# Questions and answers on a minibinder for the RNase P protein

Target, the ribonuclease P protein component from Candidatus Woesebacteria: MLSKENRLSAKDNFDRIKKEGKTFQAESFSAVLYKREDDQPIRIGIIISNKISKSAVARNRIKRILKEILLPNIALLKKGYSLIFLVKRKVILKTKEDLRLDMTILLEKMELKNEKNN

Starting minibinder: MSAAKKALKIVEKAEKKKDEMDEKDFKKLIEELEKVADEDEDDNSDDYLNIFYDFYQYIDSGSDESASEAFSDAKDILKQLIKEEEEENQ

Folding the sequences together gives this model.
């Protein structure tokens, strides 16, 4: 769903992102935002604990929904960041529209959208 | 053998020795899994990231219960990836 250049992978320094990143909160999920030293495209990862749902199908559906919400925004996001979404238990009770609102709130809090298009 | 099957074997082997593993052993386990995850040609990066996150949570906390949960969660994730691969090949 997301392009390979926009995915966090094993080669990203996850431990450093976790330790040095800044955490932002919304109702359905939180985000850890890390400023990299390069200007490559944003890289995004989504973490959903088995404790939220033991159904892999349900977890994959949530990931798909979040990626669909993110996809139209990717080109508008600032370069040089790594971003990890940590899904919260409340996600089970949320509609796709609720998740889109939470995503909008987090992107605003993180100030990730480019402002050049004034 | 697929990257997910290789990763599962690594996790299962490490689990048999988990009571003897220290922090360095867990970091080495994560490094082995990272190499296998790089071989995965499918869009599974988030699943491997989740596995790494759970093991790092254990390393940071030091709780024995967290280690057992991390191994259980990793196996569940990898078994689901393998199941999806088998369904796609049918």

Every structure and every binding effect described here is a computational prediction, not a laboratory measurement.

## Around Arg7 and Phe14

Q: In the parent sequence, meaning the best design so far, the binder's Asp43 sits in a loop and forms salt bridges with the target's Arg7 and Lys67. On the third helix, Leu49 lies against Leu8 and Phe14, and Asp60 pairs with Lys18. On the fourth, Asp73 hydrogen-bonds to Asn50. How would you describe the impact of Asp43→Glu, Leu49→Phe, Asp60→Gln and Asp73→Ile together on binding?

A: Negative, most likely, so the parent sequence stays as it is. Phe49 gains contact with the target's Ile47 and Ile84, but Glu43 holds nothing steadily, and Gln60 and Ile73 have only marginal contact. The likely reason is lost charge pairing and hydrogen bonding, though the four substitutions can't be separated.

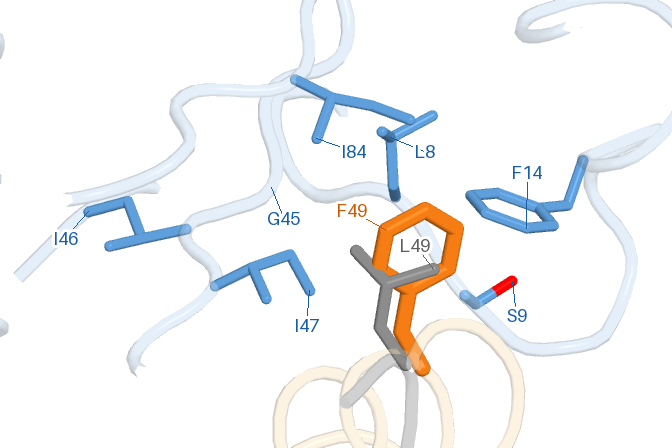
Leu49→Phe in close-up, with the old side chain gray, the new one orange and the target's residues, including Leu8, Phe14, Ile47 and Ile84, in blue. Here and below, any dashes link polar atoms that lie close in one sampled model; some don't hold up in repeat predictions, and the text doesn't count them.

Q: Tyr53, on the binder's third helix, nestles against the target's Phe14, Ile47 and Leu86. Would ordering Tyr53→Trp give me a better binder than I have now?

A: No, an equivalent binder is the prediction, and the parent sequence keeps its tyrosine. Trp53 touches Lys18, Ile47, Ile84 and Leu86. Probably either aromatic ring suits this largely greasy patch.

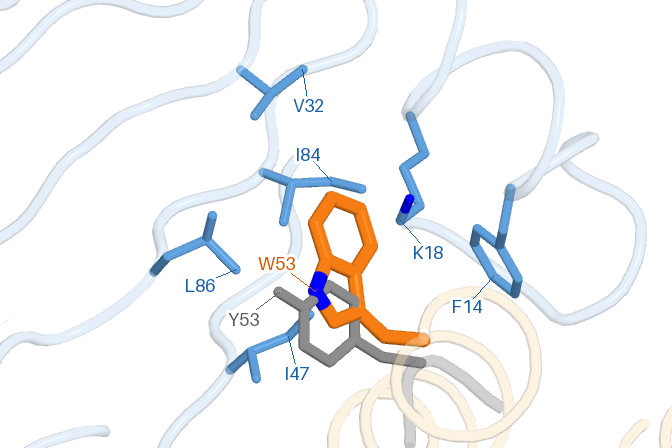
Tyr53→Trp in close-up, with the target's Phe14, Lys18, Ile47, Ile84 and Leu86 among the residues drawn.

Q: Glu34, on the binder's second helix, rests on the target's Ala10. Asp43 pairs with Arg7 and Lys67, Asn50 hydrogen-bonds to the backbone of Ile48, and Asp60 pairs with Lys18. Is complex formation with the target favoured or disfavoured by Glu34→Asp, Asp43→Tyr, Asn50→Leu and Asp60→Asn together?

A: Disfavoured, according to the prediction; none of the four is kept. Asp34 still rests on Ala10, but Tyr43 moves to Met1, Leu50 makes only slight contact, and Asn60 hydrogen-bonds to Asp15 instead of pairing with Lys18. The mutant probably suffers from swapping charged and polar partners for neutral or greasy groups, but no single substitution can be blamed.

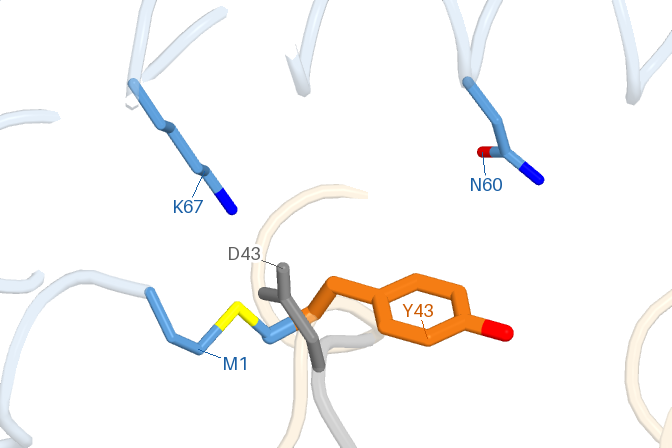
Asp43→Tyr in close-up, with the old binder laid onto the new pose and the target's Met1, Asn60 and Lys67 drawn.

## The Arg7 corner and the Lys11 edge

Q: Ser45, on the binder's third helix, hydrogen-bonds to the backbone of the target's Leu8. Asp76, on the fourth, has no steady partner. Is the pair Ser45→Asp and Asp76→Asn something I'd regret ordering, binding-wise?

A: No, it is predicted to improve binding, and both substitutions enter the parent sequence. Asp45 forms a salt bridge with Arg7 and lies against Ser9, while Asn76 only grazes Asn50. The new charge pair is a plausible source of the gain, though this mutant alone doesn't isolate it.

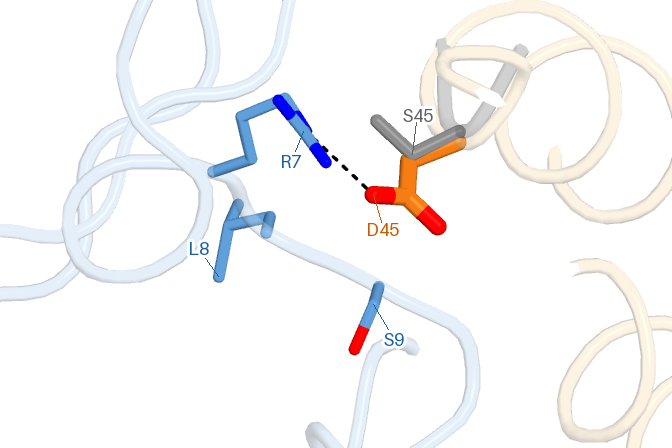
Ser45→Asp in close-up, with the target's Arg7, Leu8 and Ser9 drawn.

Q: Asp38, on the binder's second helix, contacts the target's Lys11 and forms a salt bridge with it. How would you describe the impact of Asp38→Ala on binding?

A: Negligible, most likely, and the parent sequence keeps Asp38. Ala38 still rests against Lys11 but carries no charge to pair with it. This particular salt bridge seems to contribute little.

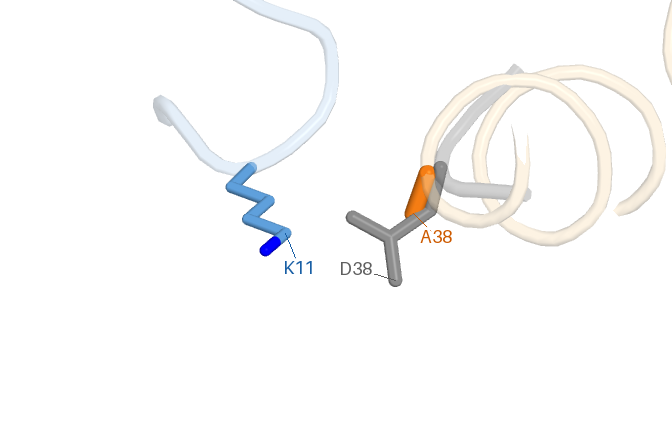
Asp38→Ala in close-up, with the target's Lys11 drawn.

Q: Asp45 now pairs with the target's Arg7 and touches Ser9. Would ordering Asp45→Gln give me a better binder than I have now?

A: No, a much worse binder is predicted, and Asp45 stays. Gln45 merely brushes Ser9, and the link to Arg7 is gone. As this is the only substitution, the loss belongs to this position, probably because neutral glutamine can't replace a negative charge beside arginine.

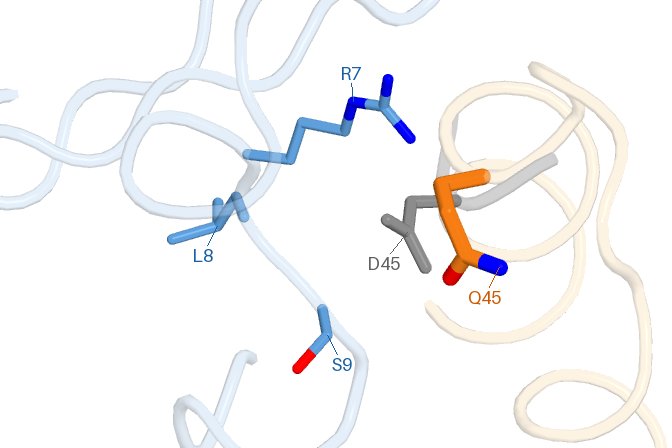
Asp45→Gln in close-up, with the target's Arg7, Leu8 and Ser9 drawn.

Q: Glu34 contacts the target's Ala10, and Asp45 pairs with Arg7. Asp46, also on the third helix, hydrogen-bonds to the backbone of Ile46 and pairs with Lys67, while Asp60 pairs with Lys18. Is complex formation favoured or disfavoured by Glu34→Phe, Asp45→Glu, Asp46→Ala and Asp60→Ser together?

A: Strongly disfavoured, by prediction, and the parent sequence is unchanged. Phe34 gains contact with Ser9 and Phe14, and Ser60 keeps a hydrogen bond to Lys18. But Glu45 pairs with Lys67 rather than Arg7, Ala46 keeps only contact with Lys63, and the whole pose shifts. Lost acidic pairing is a likely factor, but the shift makes it impossible to apportion blame.

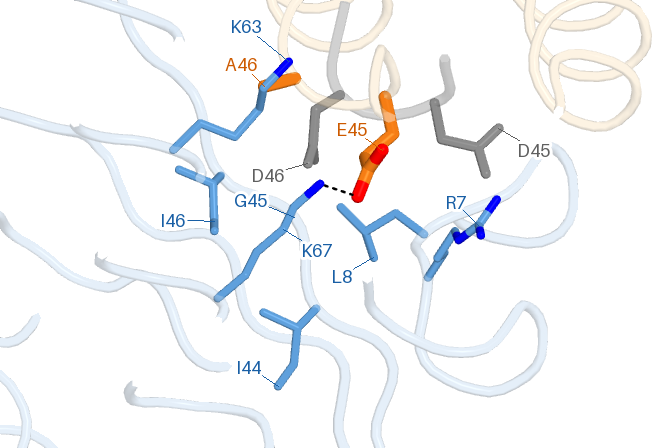
Asp46→Ala and Asp45→Glu in close-up, with the target's Arg7, Ile46, Lys63 and Lys67 among the residues drawn.

## The Ile47 and Ile48 strand, and Asn50 to Arg59

Q: Asn50, on the binder's third helix, hydrogen-bonds to the backbone of the target's Ile48. Is Asn50→Thr something I'd regret ordering, binding-wise?

A: No, it is predicted to improve binding, and Thr50 joins the parent sequence. Thr50 keeps the hydrogen bond and adds contact with Ile47. Its mix of a hydroxyl and a methyl group probably suits a spot that offers both a polar backbone and a greasy side chain.

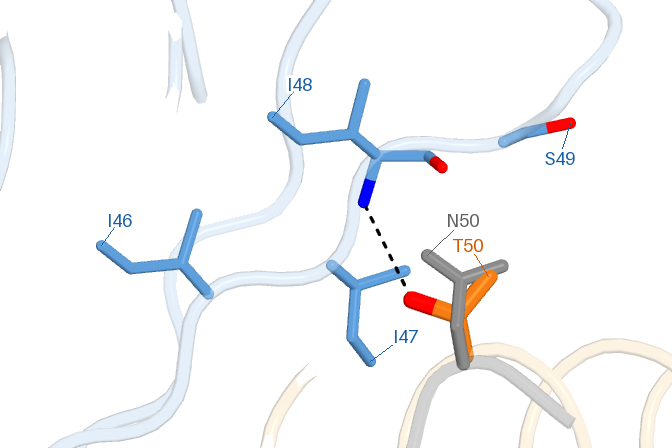
Asn50→Thr in close-up, with the target's Ile46, Ile47, Ile48 and Ser49 drawn.

Q: Asn76, on the binder's fourth helix, hydrogen-bonds to the target's Asn50 and Arg59. How would you describe the impact of Asn76→Tyr on binding?

A: Negative, most likely, so Asn76 remains in the parent sequence. Tyr76 touches Asn50, Lys54 and Arg59 and hydrogen-bonds to the backbone of Lys54. On contacts alone this looks like a fair exchange, so they don't explain the loss.

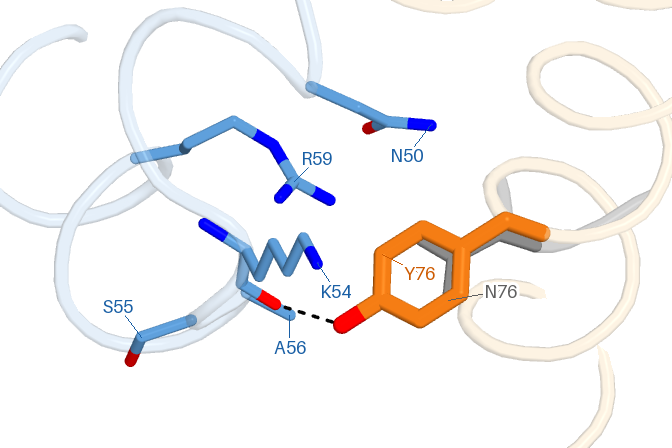
Asn76→Tyr in close-up, with the target's Asn50, Lys54 and Arg59 among the residues drawn.

Q: Glu34 and Phe52, on the binder's second and third helices, both contact the target's Ala10. Asp45 pairs with Arg7, and Asn76 hydrogen-bonds to Asn50 and Arg59. Would ordering Glu34→Lys, Asp45→Pro, Phe52→Leu and Asn76→Phe together give me a better binder than I have now?

A: No, a much worse binder is expected, and none of these is carried forward. Leu52 still reaches Ala10, and Phe76 lies against Asn50 and Lys54. Lys34 and Pro45, however, make only faint contact, and Asp43 also lets go of Arg7. Losing negative charge around Arg7 probably matters, given what Asp45→Gln does alone, but the other shares stay unknown.

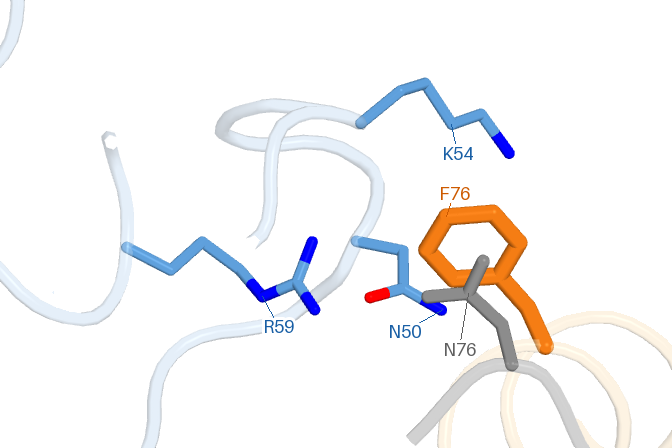
Asn76→Phe in close-up, with the target's Asn50, Lys54 and Arg59 drawn.

Q: Glu41 lies in a binder loop without a steady partner, and Asp73, on the fourth helix, contacts and hydrogen-bonds to the target's Asn50. Is complex formation favoured or disfavoured by Glu41→Asp with Asp73→Ser?

A: Neither; formation is predicted to be unaffected, and the parent sequence stays put. Asp41 is still free of the target, and Ser73 touches Asn50 without the hydrogen bond. That bond therefore seems to add little, unless the two substitutions offset each other.

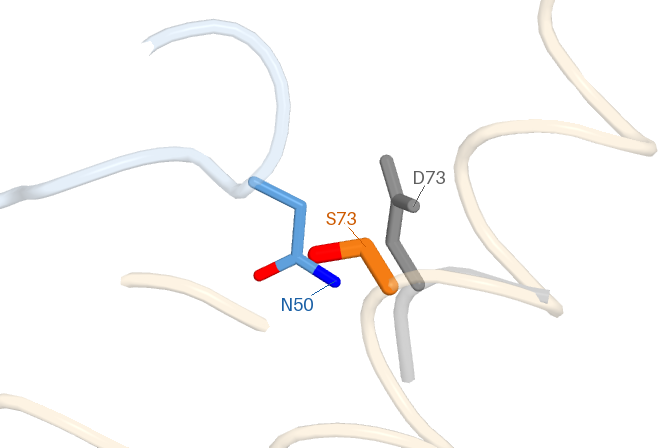
Asp73→Ser in close-up, with the target's Asn50 drawn.

Q: Thr50 touches the target's Ile47 and hydrogen-bonds to the backbone of Ile48. Gln57 only grazes Lys18, Glu69 pairs with Lys51, and Glu84 hydrogen-bonds to Asn60. Is the set Thr50→Val, Gln57→Glu, Glu69→Gln and Glu84→Asn something I'd regret ordering, binding-wise?

A: Probably; binding is predicted to get much worse, and the parent sequence keeps all four residues. Glu57 gains a salt bridge with Lys18, but Gln69 and Asn84 lose their partners, and Val50 keeps Ile47 without the hydrogen bond. Valine nearly matches threonine in size but lacks the hydroxyl, which may account for part of the loss.

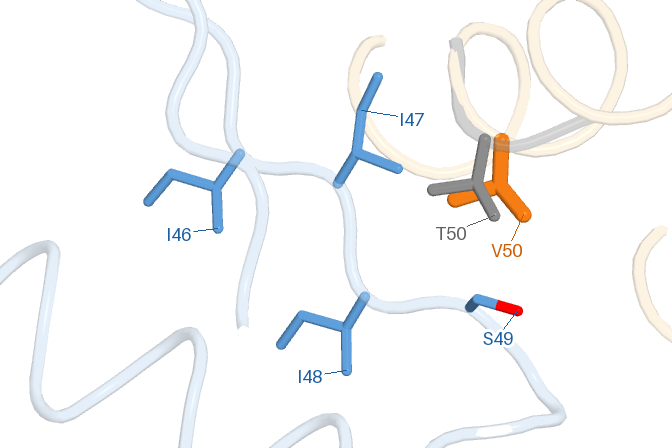
Thr50→Val in close-up, with the target's Ile46, Ile47, Ile48 and Ser49 drawn.

## From Gly45 and Lys67 to Lys51

Q: Asp46 hydrogen-bonds to the backbone of the target's Ile46, touches Gly45 and pairs with Lys67, while Phe52 rests on Ala10. How would you describe the impact of Asp46→Gln and Phe52→Val together on binding?

A: Strongly negative, most likely, and neither is kept. Gln46 hydrogen-bonds to the backbone of both Ile44 and Ile46 but has no charge to pair with Lys67. Val52 still touches Ala10. The missing charge pair and the smaller, non-aromatic side chain are both candidates for the loss.

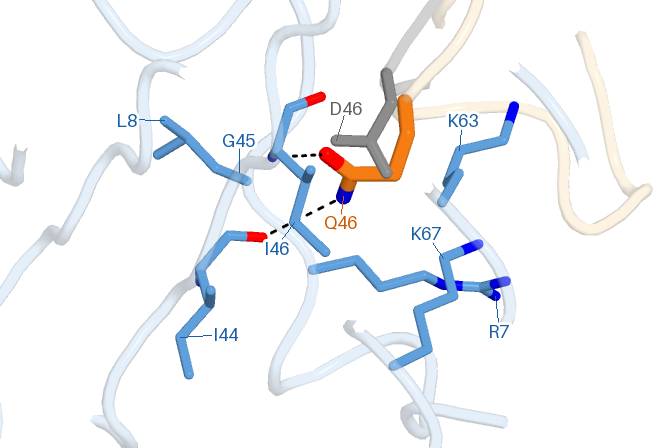
Asp46→Gln in close-up, with the target's Ile44, Gly45, Ile46, Lys63 and Lys67 among the residues drawn.

Q: Asp38 touches the target's Lys11. Lys24, on the same second helix, and the loop residues Asp64 and Glu65 have no steady partners. Would ordering Lys24→Glu, Asp38→Ala, Asp64→Ser and Glu65→Met together give me a better binder than I have now?

A: Yes, a better binder is predicted, and all four substitutions enter the parent sequence. Ala38 still touches Lys11, and Glu24 stays clear of the target. The backbone of Ser64 hydrogen-bonds to Lys51, and Met65 lies against that same lysine. These loop contacts may explain the gain, since Asp38→Ala alone changed little in an earlier parent sequence, but the mutant doesn't separate them.

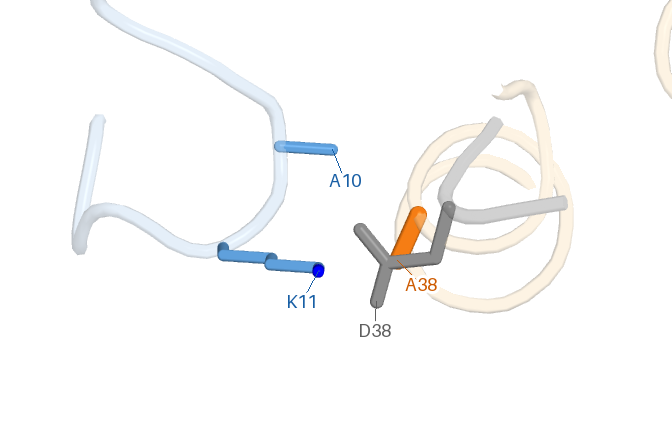
Asp38→Ala in close-up, with the target's Ala10 and Lys11 drawn.

Q: Ser63 sits in a binder loop away from the target, and Gln80, on the fourth helix, rests on the target's Ala56. Is complex formation favoured or disfavoured by Ser63→Glu with Gln80→His?

A: Neither; formation is predicted to be unaffected, and the parent sequence stands. His80 keeps Ala56 and adds a hydrogen bond to Asn60, while Glu63 touches nothing steadily. Tyr56 loses its contact with Lys18, which may offset the new bond.

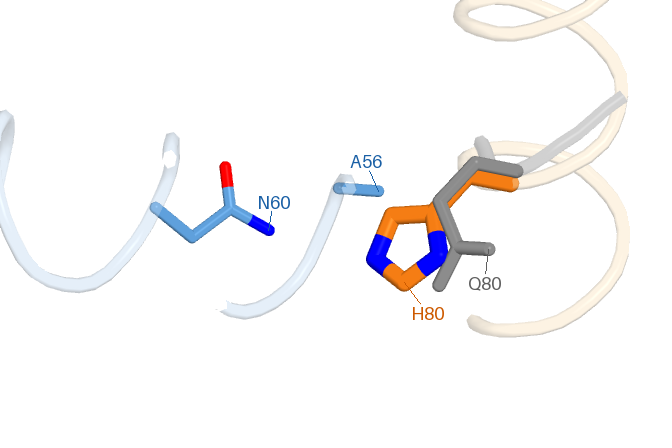
Gln80→His in close-up, with the target's Ala56 and Asn60 drawn.

Q: Asp43 pairs with the target's Arg7 and touches Met1. Tyr56, on the third helix, covers Phe14, Asp15 and Lys18. The backbone of Ser64 hydrogen-bonds to Lys51, which Glu69 only grazes. Is the set Asp43→Ile, Tyr56→Ile, Ser64→Trp and Glu69→Gln something I'd regret ordering, binding-wise?

A: Probably; binding is predicted to get much worse, and the parent sequence is unchanged. Ile43 keeps only Met1, Ile56 loses Asp15, Trp64 has no steady contact, and Gln69 still just grazes Lys51. Losing the charge beside Arg7 is a likely contributor, but the four effects are tangled together.

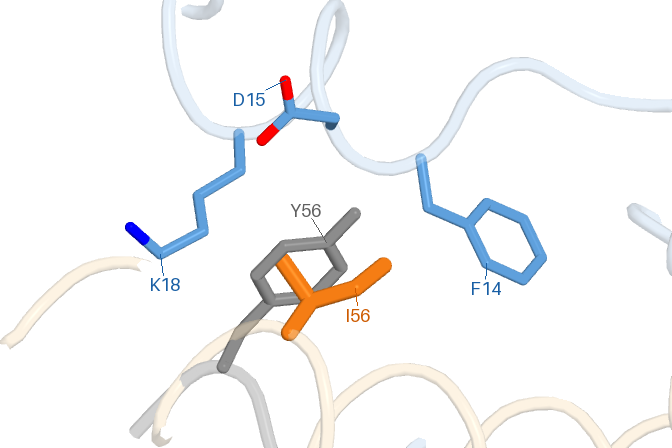
Tyr56→Ile in close-up, with the target's Phe14, Asp15 and Lys18 drawn.

Q: Which design is the overall best?

A: It is the parent sequence as it now stands, carrying Lys24→Glu, Asp38→Ala, Ser45→Asp, Asn50→Thr, Asp64→Ser, Glu65→Met and Asp76→Asn. It is predicted to bind far better than the starting design.

Final design: MSAAKKALKIVEKAEKKKDEMDEEDFKKLIEELEKVAAEDEDDNDDDYLTIFYDFYQYIDSGSSMSASEAFSDAKNILKQLIKEEEEENQ

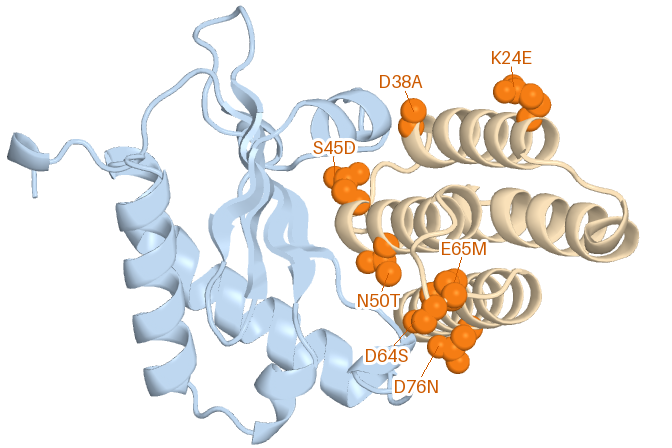
The whole final complex, with the target pale blue, the binder pale orange, and the side chains that differ from the start shown as orange spheres.

## What this target wants from a binder

Q: Which positions carry the interface, and what does each need?

A: The predictions favor negative charge facing the target's basic residues. Asp45, beside Arg7, has the clearest support, because glutamine alone is costly there. Asp43, Asp46 and Asp60 look valuable too, but their replacements were only tested in groups. Position 50 favors threonine, which combines a hydrogen bond to the Ile48 backbone with contact to Ile47. Position 53 accepts tyrosine or tryptophan against the greasy patch. Aromatic residues at 52 and 56 are a sensible default, though the evidence is mixed with other changes.

Q: What is flexible, and what should be avoided?

A: Position 38 tolerates alanine, and positions 73 and 80 seem to tolerate serine and histidine. Near Lys51, Ser64 and Met65 belong to a favorable group, without individual proof. The predictions advise against neutral side chains facing Arg7, and against tyrosine in place of Asn76. It is also prudent to avoid adding positive charge to this lysine-rich surface; the final design still has Lys27 close to the target's Lys19.